The target is a CRM domain-containing protein from Pseudomonadota.

Target sequence: MNPIEKKKLKAQAHPLKPVVMIGQSGLTPAVLKEINVALDAHELIKVKIRAERDERTVISEQICTETQAELVQSVGQVAVIYRKNPKK

Starting nanobody, numbered sequentially like the target: QVQLQESGGGLVQAGGSLRLSCAASGHTSSLGFMGWFRQAPGKEREFVGAINLSSGSTSYADSVKDRFTISRDNAKNTVYLEMNNLKPEDTAVYYCAAAPKLLGTLRGPESYDYWGQGTQVTVSS

However plausible they look, the structures and binding effects here are computed, not measured.

## Mutant 1: Gly104

The starting design is the current lead, and the edit is glycine 104 to serine in its CDR3. Gly104 forms a backbone-to-backbone hydrogen bond with target Leu27. The resulting binder is predicted to be much looser than the lead. No reliable complex emerges, perhaps because this close approach leaves no room for a side chain.

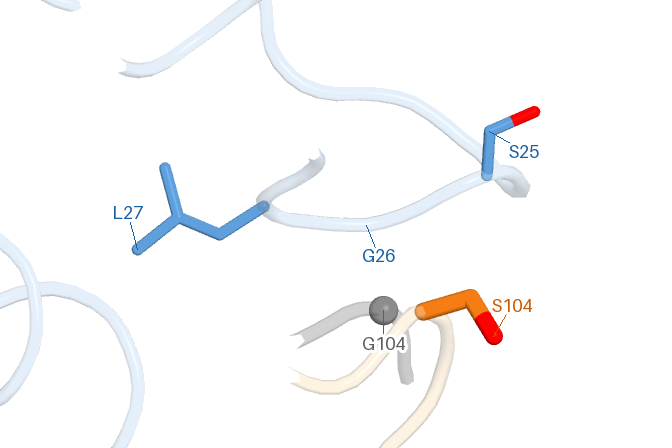
Glycine 104 to serine beside target Ser25, Gly26 and Leu27, with the old side chain gray, the new one orange and the target blue. In every panel, a dashed line is a polar contact in that particular model; the text counts only contacts that most of the models share.

## Mutant 2: Leu102

Leucine 102 to proline changes a CDR3 residue that rests on target Gln62. The prediction is a far poorer binder than the current lead. Its placement is uncertain; proline restricts the backbone and may distort the loop.

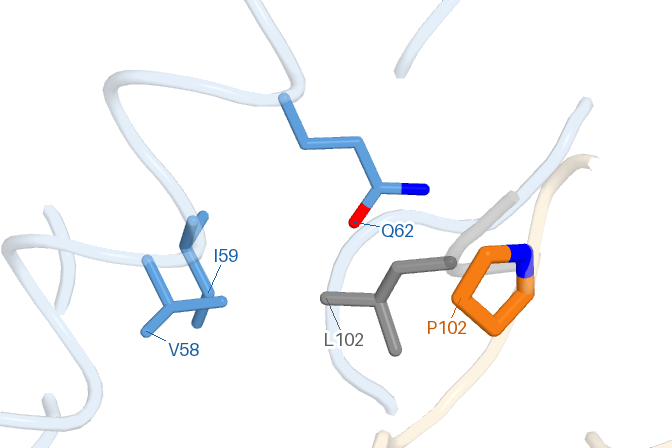
Leucine 102 to proline, with target Val58, Ile59 and Gln62.

## Mutant 3: Leu102

Leucine 102 to phenylalanine puts a ring in place of the same contact with target Gln62. This makes predicted binding weaker. The ring keeps Gln62 and adds target Ile59, so the contacts alone do not explain the drop.

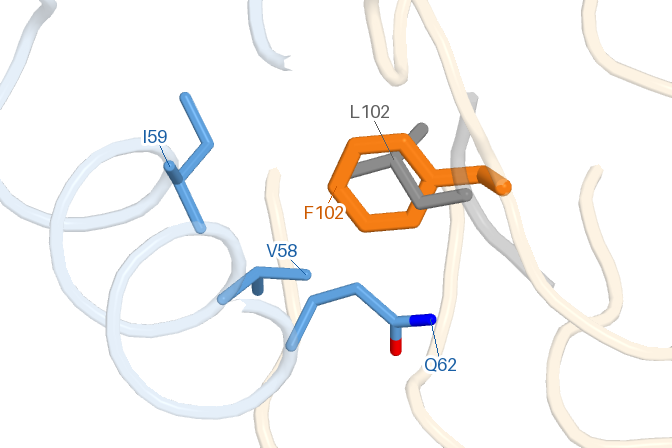
Leucine 102 to phenylalanine, with target Val58, Ile59 and Gln62.

## Mutant 4: Leu106

Leucine 106 to valine shortens a CDR3 side chain lying against Glu55 and Val58 on a target helix. The mutant is flagged as probably looser than the current lead. Valine keeps Glu55 but seems too short for Val58. Binder Thr105 gains a hydrogen bond to Glu55 but leaves target Ser25, binder Leu102 leaves target Gln62, and binder Ser59 loses its hydrogen bond to target Asp54.

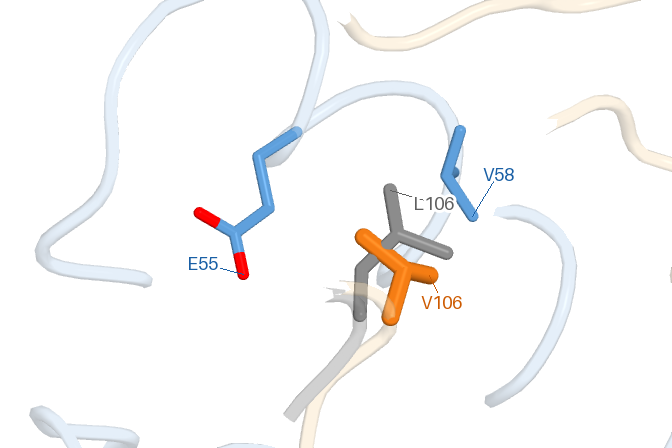
Leucine 106 to valine, with target Glu55 and Val58.

## Mutant 5: Ser57

Serine 57 to asparagine alters a CDR2 residue hydrogen-bonded to target Glu61. This variant is expected to be a much weaker binder than the current lead. The model cannot place it confidently. Asparagine can donate hydrogen bonds too, but may be too long here.

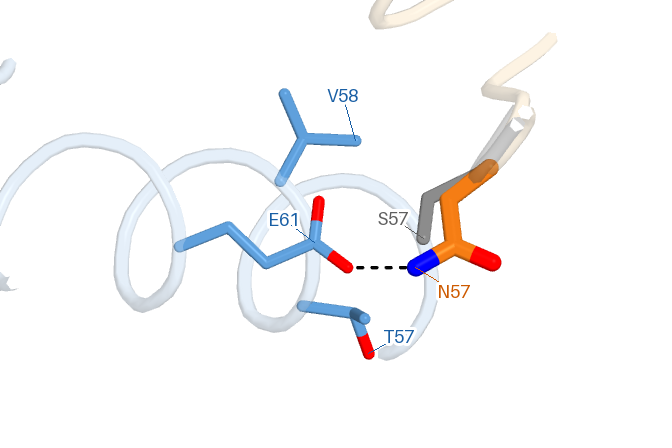
Serine 57 to asparagine, with target Thr57, Val58 and Glu61.

## Mutant 6: Ser59

Serine 59 to lysine replaces a CDR2 residue that both hydrogen-bonds to and lies against target Asp54. The modelled association is far weaker than in the current lead. No dependable structure results. Although its charge complements this acidic patch, lysine may not fit where serine does.

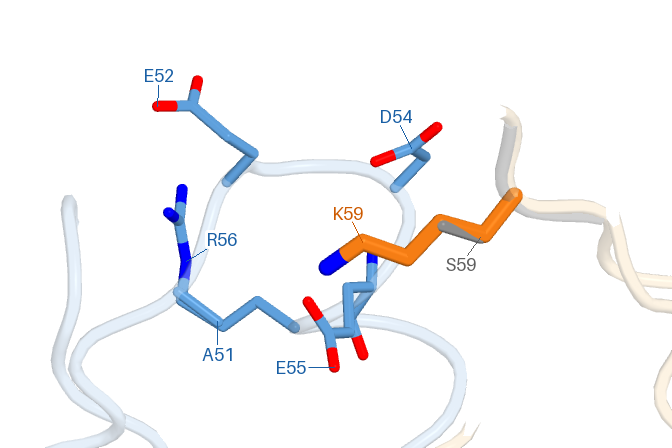
Serine 59 to lysine, laid onto the earlier design's pose, with target Ala51, Glu52, Asp54, Glu55 and Arg56.

## Mutant 7: Gly104

Under evaluation is glycine 104 to asparagine, at the binder's backbone link to target Leu27. It is predicted to bind much more loosely than the current lead. As with serine, the binding mode is unresolved, suggesting a need for glycine's small size or backbone freedom.

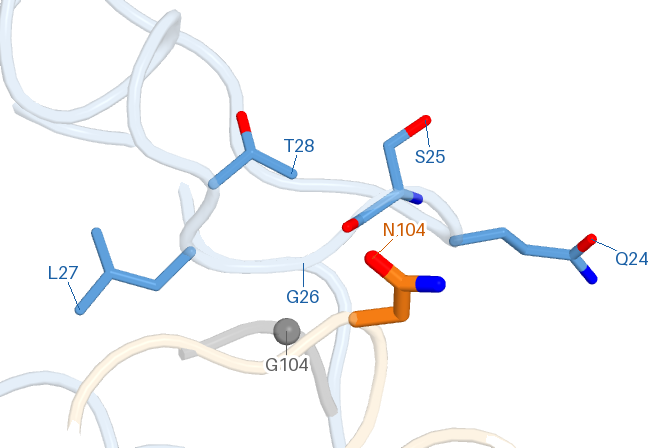
Glycine 104 to asparagine, with target residues Gln24 through Thr28.

## Mutant 8: Ser57

Serine 57 to valine removes the binder hydroxyl that bonds to target Glu61. The result is likely a far poorer binder than the current lead, with no trustworthy complex. Valine cannot hydrogen-bond through its side chain and asparagine is bulkier than serine, so the site appears to need both small size and polarity.

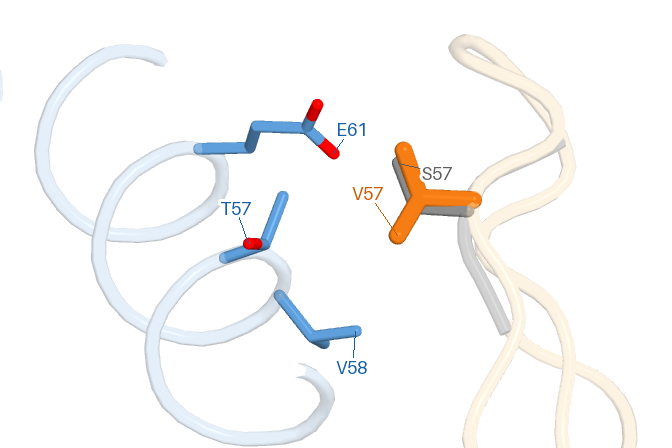
Serine 57 to valine, with target Thr57, Val58 and Glu61.

## Mutant 9: Ser59

Serine 59 to asparagine swaps the binder hydroxyl at target Asp54 for an amide. The edit greatly weakens computed binding and leaves the docking uncertain. Together with lysine, this points to limited space beside Asp54.

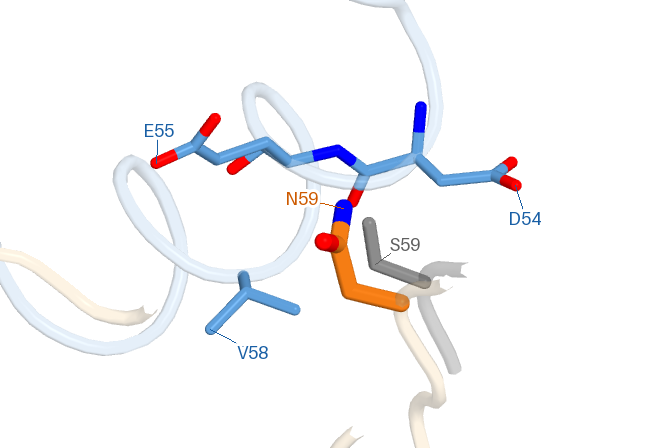
Serine 59 to asparagine, with target Asp54, Glu55 and Val58.

## Mutant 10: Leu103

Leucine 103 to phenylalanine enlarges a CDR3 residue that only grazes target Leu27 and Leu32. The prediction flags it as probably looser than the current lead. The ring settles against both, plus target Thr28 and Pro29. Binder Lys101 gains packing on target Glu66, and binder Leu106 a backbone hydrogen bond to target Glu55. However, binder Ser59 and Tyr60 lose their hydrogen bonds to target Asp54, so the ring may shift the binder's seating.

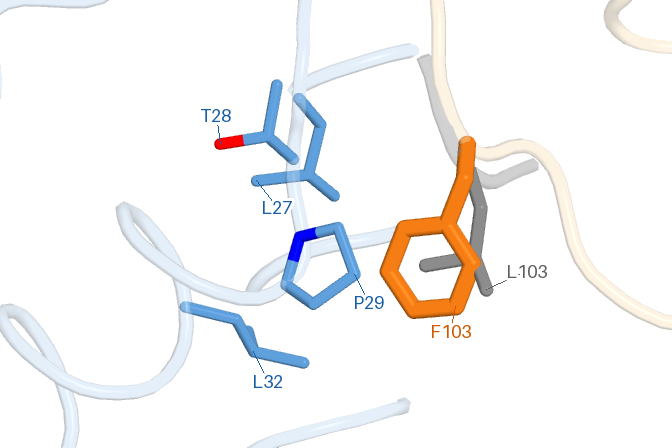
Leucine 103 to phenylalanine, with target Leu27, Thr28, Pro29 and Leu32.

## Mutant 11: Leu102

Leucine 102 to threonine makes the binder residue on target Gln62 shorter and more polar. It is modelled as a much weaker binder than the current lead. With no convincing complex to inspect, lost nonpolar packing is only a possible cause.

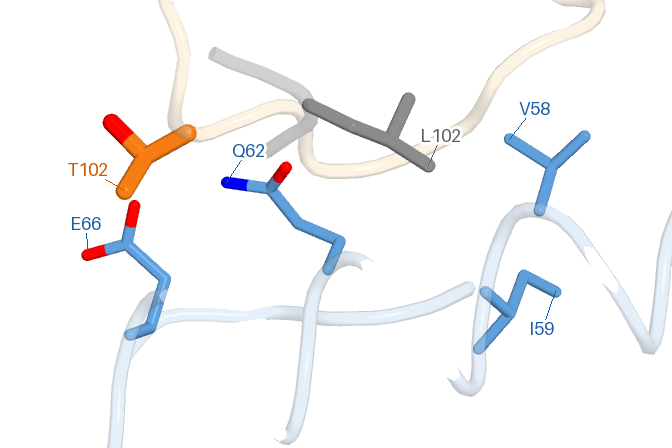
Leucine 102 to threonine, laid onto the earlier design's pose, with target Val58, Ile59, Gln62 and Glu66.

## Mutant 12: Leu102

Leucine 102 to tryptophan brings the largest side chain to that contact with target Gln62. The predicted hold on the target is far weaker than the current lead's, and the binder finds no clear position. Smaller and larger replacements both fare worse, suggesting a site matched to leucine's shape.

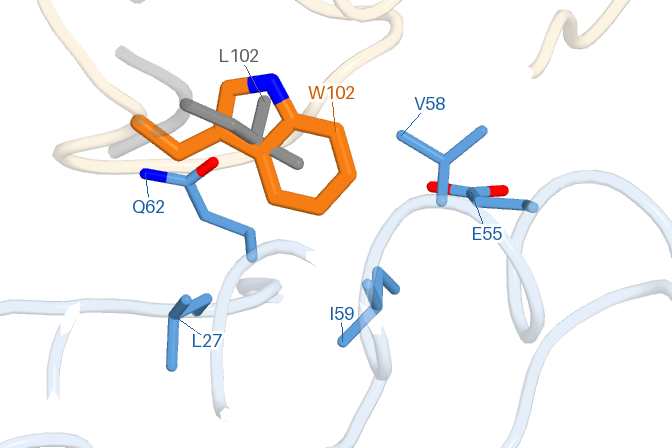
Leucine 102 to tryptophan, with target Leu27, Glu55, Val58, Ile59 and Gln62.

## Mutant 13: Leu103

This mutant carries leucine 103 to proline, where the binder lightly brushes target Leu27 and Leu32. The resulting binder is expected to be much looser than the current lead. Its geometry is unsettled; proline may bend the backbone just before binder Gly104.

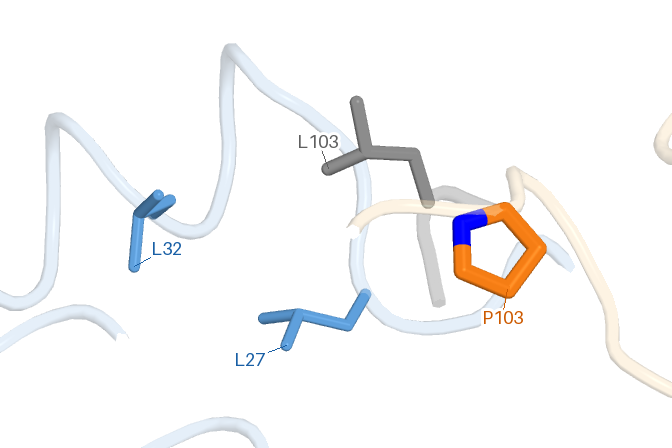
Leucine 103 to proline, with target Leu27 and Leu32.

## Mutant 14: Thr105

Threonine 105 to serine removes a methyl group from a CDR3 residue resting on target Ser25. The prediction is a better binder, and it becomes the current lead. Ser105 forms a backbone-to-backbone hydrogen bond with Ser25, perhaps because the unbranched residue lets the loops approach more closely. Binder Leu102 trades packing on target Gln62 for a backbone hydrogen bond to it. Binder Leu103 now lies on target Pro29, and binder Lys101 against target Glu66.

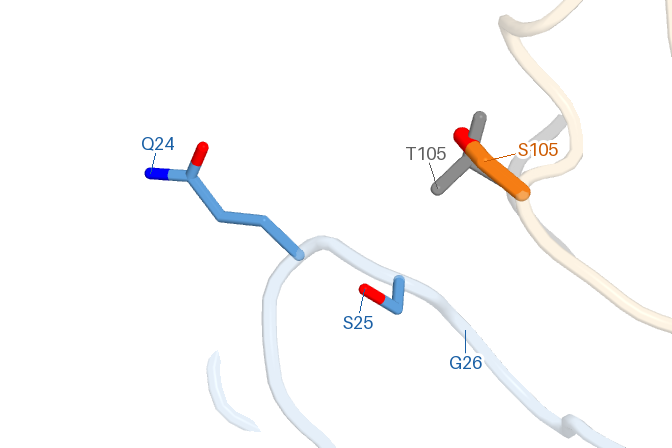
Threonine 105 to serine, with target Gln24, Ser25 and Gly26.

## Mutant 15: Phe33

Phenylalanine 33 to histidine changes the CDR1 ring covering target Val58 and Gln62. This makes predicted binding weaker than in the Ser105 lead. Histidine retains only Gln62; its smaller, polar ring is probably a poorer partner for nonpolar Val58.

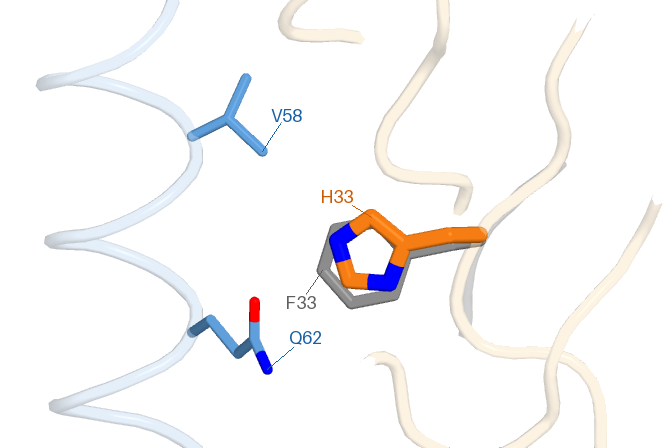
Phenylalanine 33 to histidine, with target Val58 and Gln62.

## Mutant 16: Asn52

Asparagine 52 to arginine lengthens a CDR2 residue hydrogen-bonded to target Glu61. The mutant is flagged as probably tighter and takes over as the current lead, retaining Ser105. Arginine lies along Glu61, forms a salt bridge with it and hydrogen-bonds to target Thr65. Its charge and reach apparently outweigh the loss of contact between binder Phe33 and target Val58.

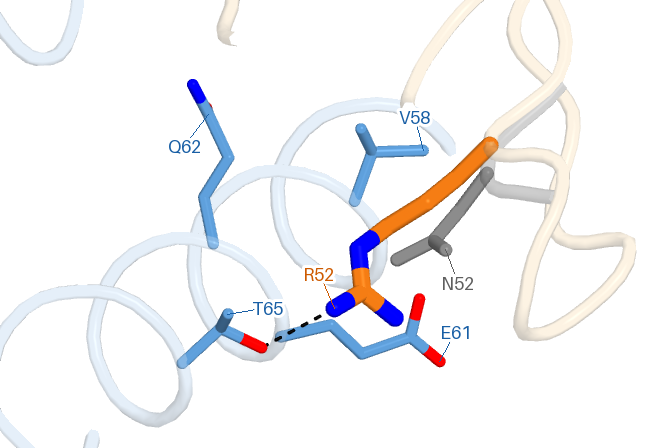
Asparagine 52 to arginine, with target Val58, Glu61, Gln62 and Thr65.

## Mutant 17: Leu103

Leucine 103 to phenylalanine is now made in the lead with Arg52 and Ser105, where the leucine sits on target Pro29 and Leu32. The variant is a weaker binder in the model. The ring keeps both and adds target Glu66. At target Glu52, a salt bridge from binder Lys65 disappears, as does an unfavorable approach by binder Asp62. The cause is unclear, but again more ring contact brings no benefit.

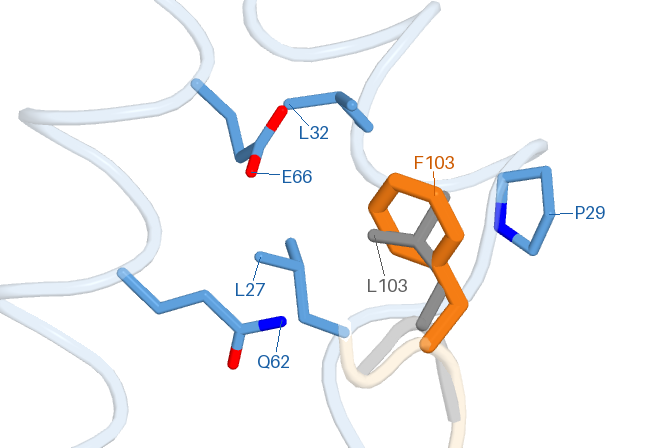
Leucine 103 to phenylalanine, with target Leu27, Pro29, Leu32, Gln62 and Glu66.

## Mutant 18: Arg52

Arginine 52 to serine cuts back the binder side chain engaging target Glu61 and Thr65. The computed association is weaker than in the current lead. Serine hardly reaches Glu61, and although binder Phe33 regains target Val58, that seems too little to replace the salt bridge and hydrogen bond.

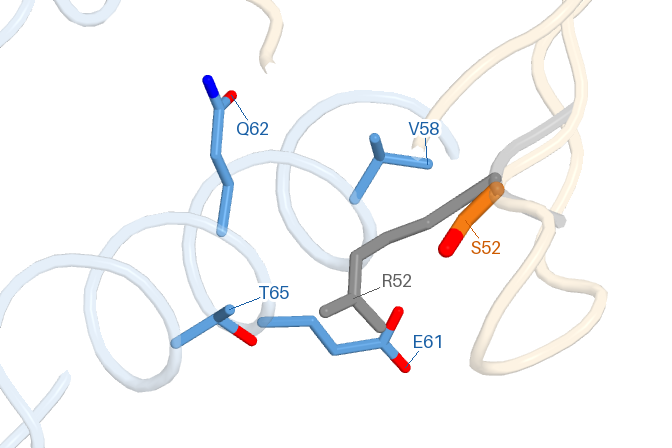
Arginine 52 to serine, with target Val58, Glu61, Gln62 and Thr65.

## Mutant 19: Ser111

The edit is serine 111 to threonine, at a CDR3 position with no lasting target contact. The resulting binder is predicted to be tighter and becomes the current lead. Threonine also stays off the target, so any effect is presumably indirect, perhaps through loop shape. Binder Phe33 and Arg52 gain contact with target Val58, and Arg52 hydrogen-bonds to target Gln62. Lost are binder Lys65's salt bridge to target Glu52, binder Leu102's backbone bond to Gln62 and binder Leu103's packing on target Pro29.

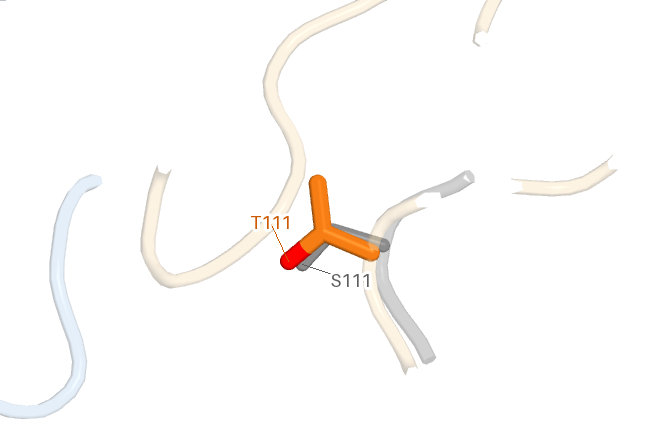
Serine 111 to threonine, with no target residue close enough to draw.

## What the predictions favor

The best design combines threonine 105 to serine, asparagine 52 to arginine and serine 111 to threonine. It has a confidently modelled interface and is predicted to bind far better than the start.

Final sequence: QVQLQESGGGLVQAGGSLRLSCAASGHTSSLGFMGWFRQAPGKEREFVGAIRLSSGSTSYADSVKDRFTISRDNAKNTVYLEMNNLKPEDTAVYYCAAAPKLLGSLRGPETYDYWGQGTQVTVSS

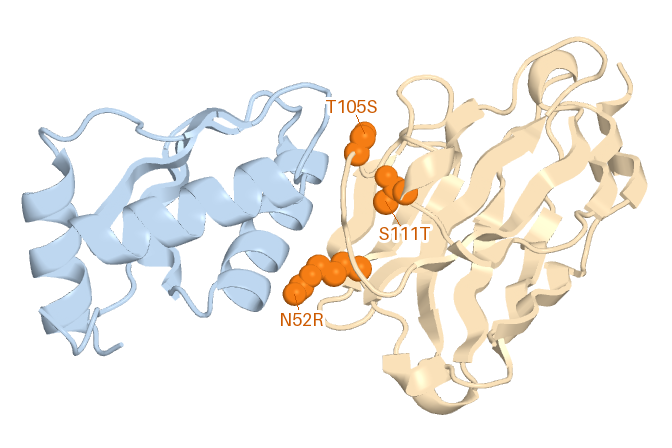
The final complex, with the target pale blue, the binder pale orange and side chains that differ from the start as orange spheres.

The predictions favor a binder that meets the target's acidic helical face with positive charges and small hydroxyls. Binder Arg52, Ser55 and Ser57 converge on target Glu61, while binder Ser59 and the Tyr60 backbone hold target Asp54. Binder Arg107 and Lys101 pair with target Glu55 and Glu66, respectively. Nonpolar cover for target Val58 and Gln62 comes from binder Phe33, Leu102 and Leu106. The target loop at Ser25 and Leu27 is held through backbone hydrogen bonds, favoring glycine at binder position 104 and serine at 105. Threonine is preferred to serine at 111, away from the interface.

In the binder, the predictions argue against larger residues at 57, 59 and 104, proline or aromatic rings at 102 and 103, and shorter or more polar replacements for Phe33, Leu102 and Leu106. Position matters as much as charge: a long basic side chain is favored at 52 but not at 59.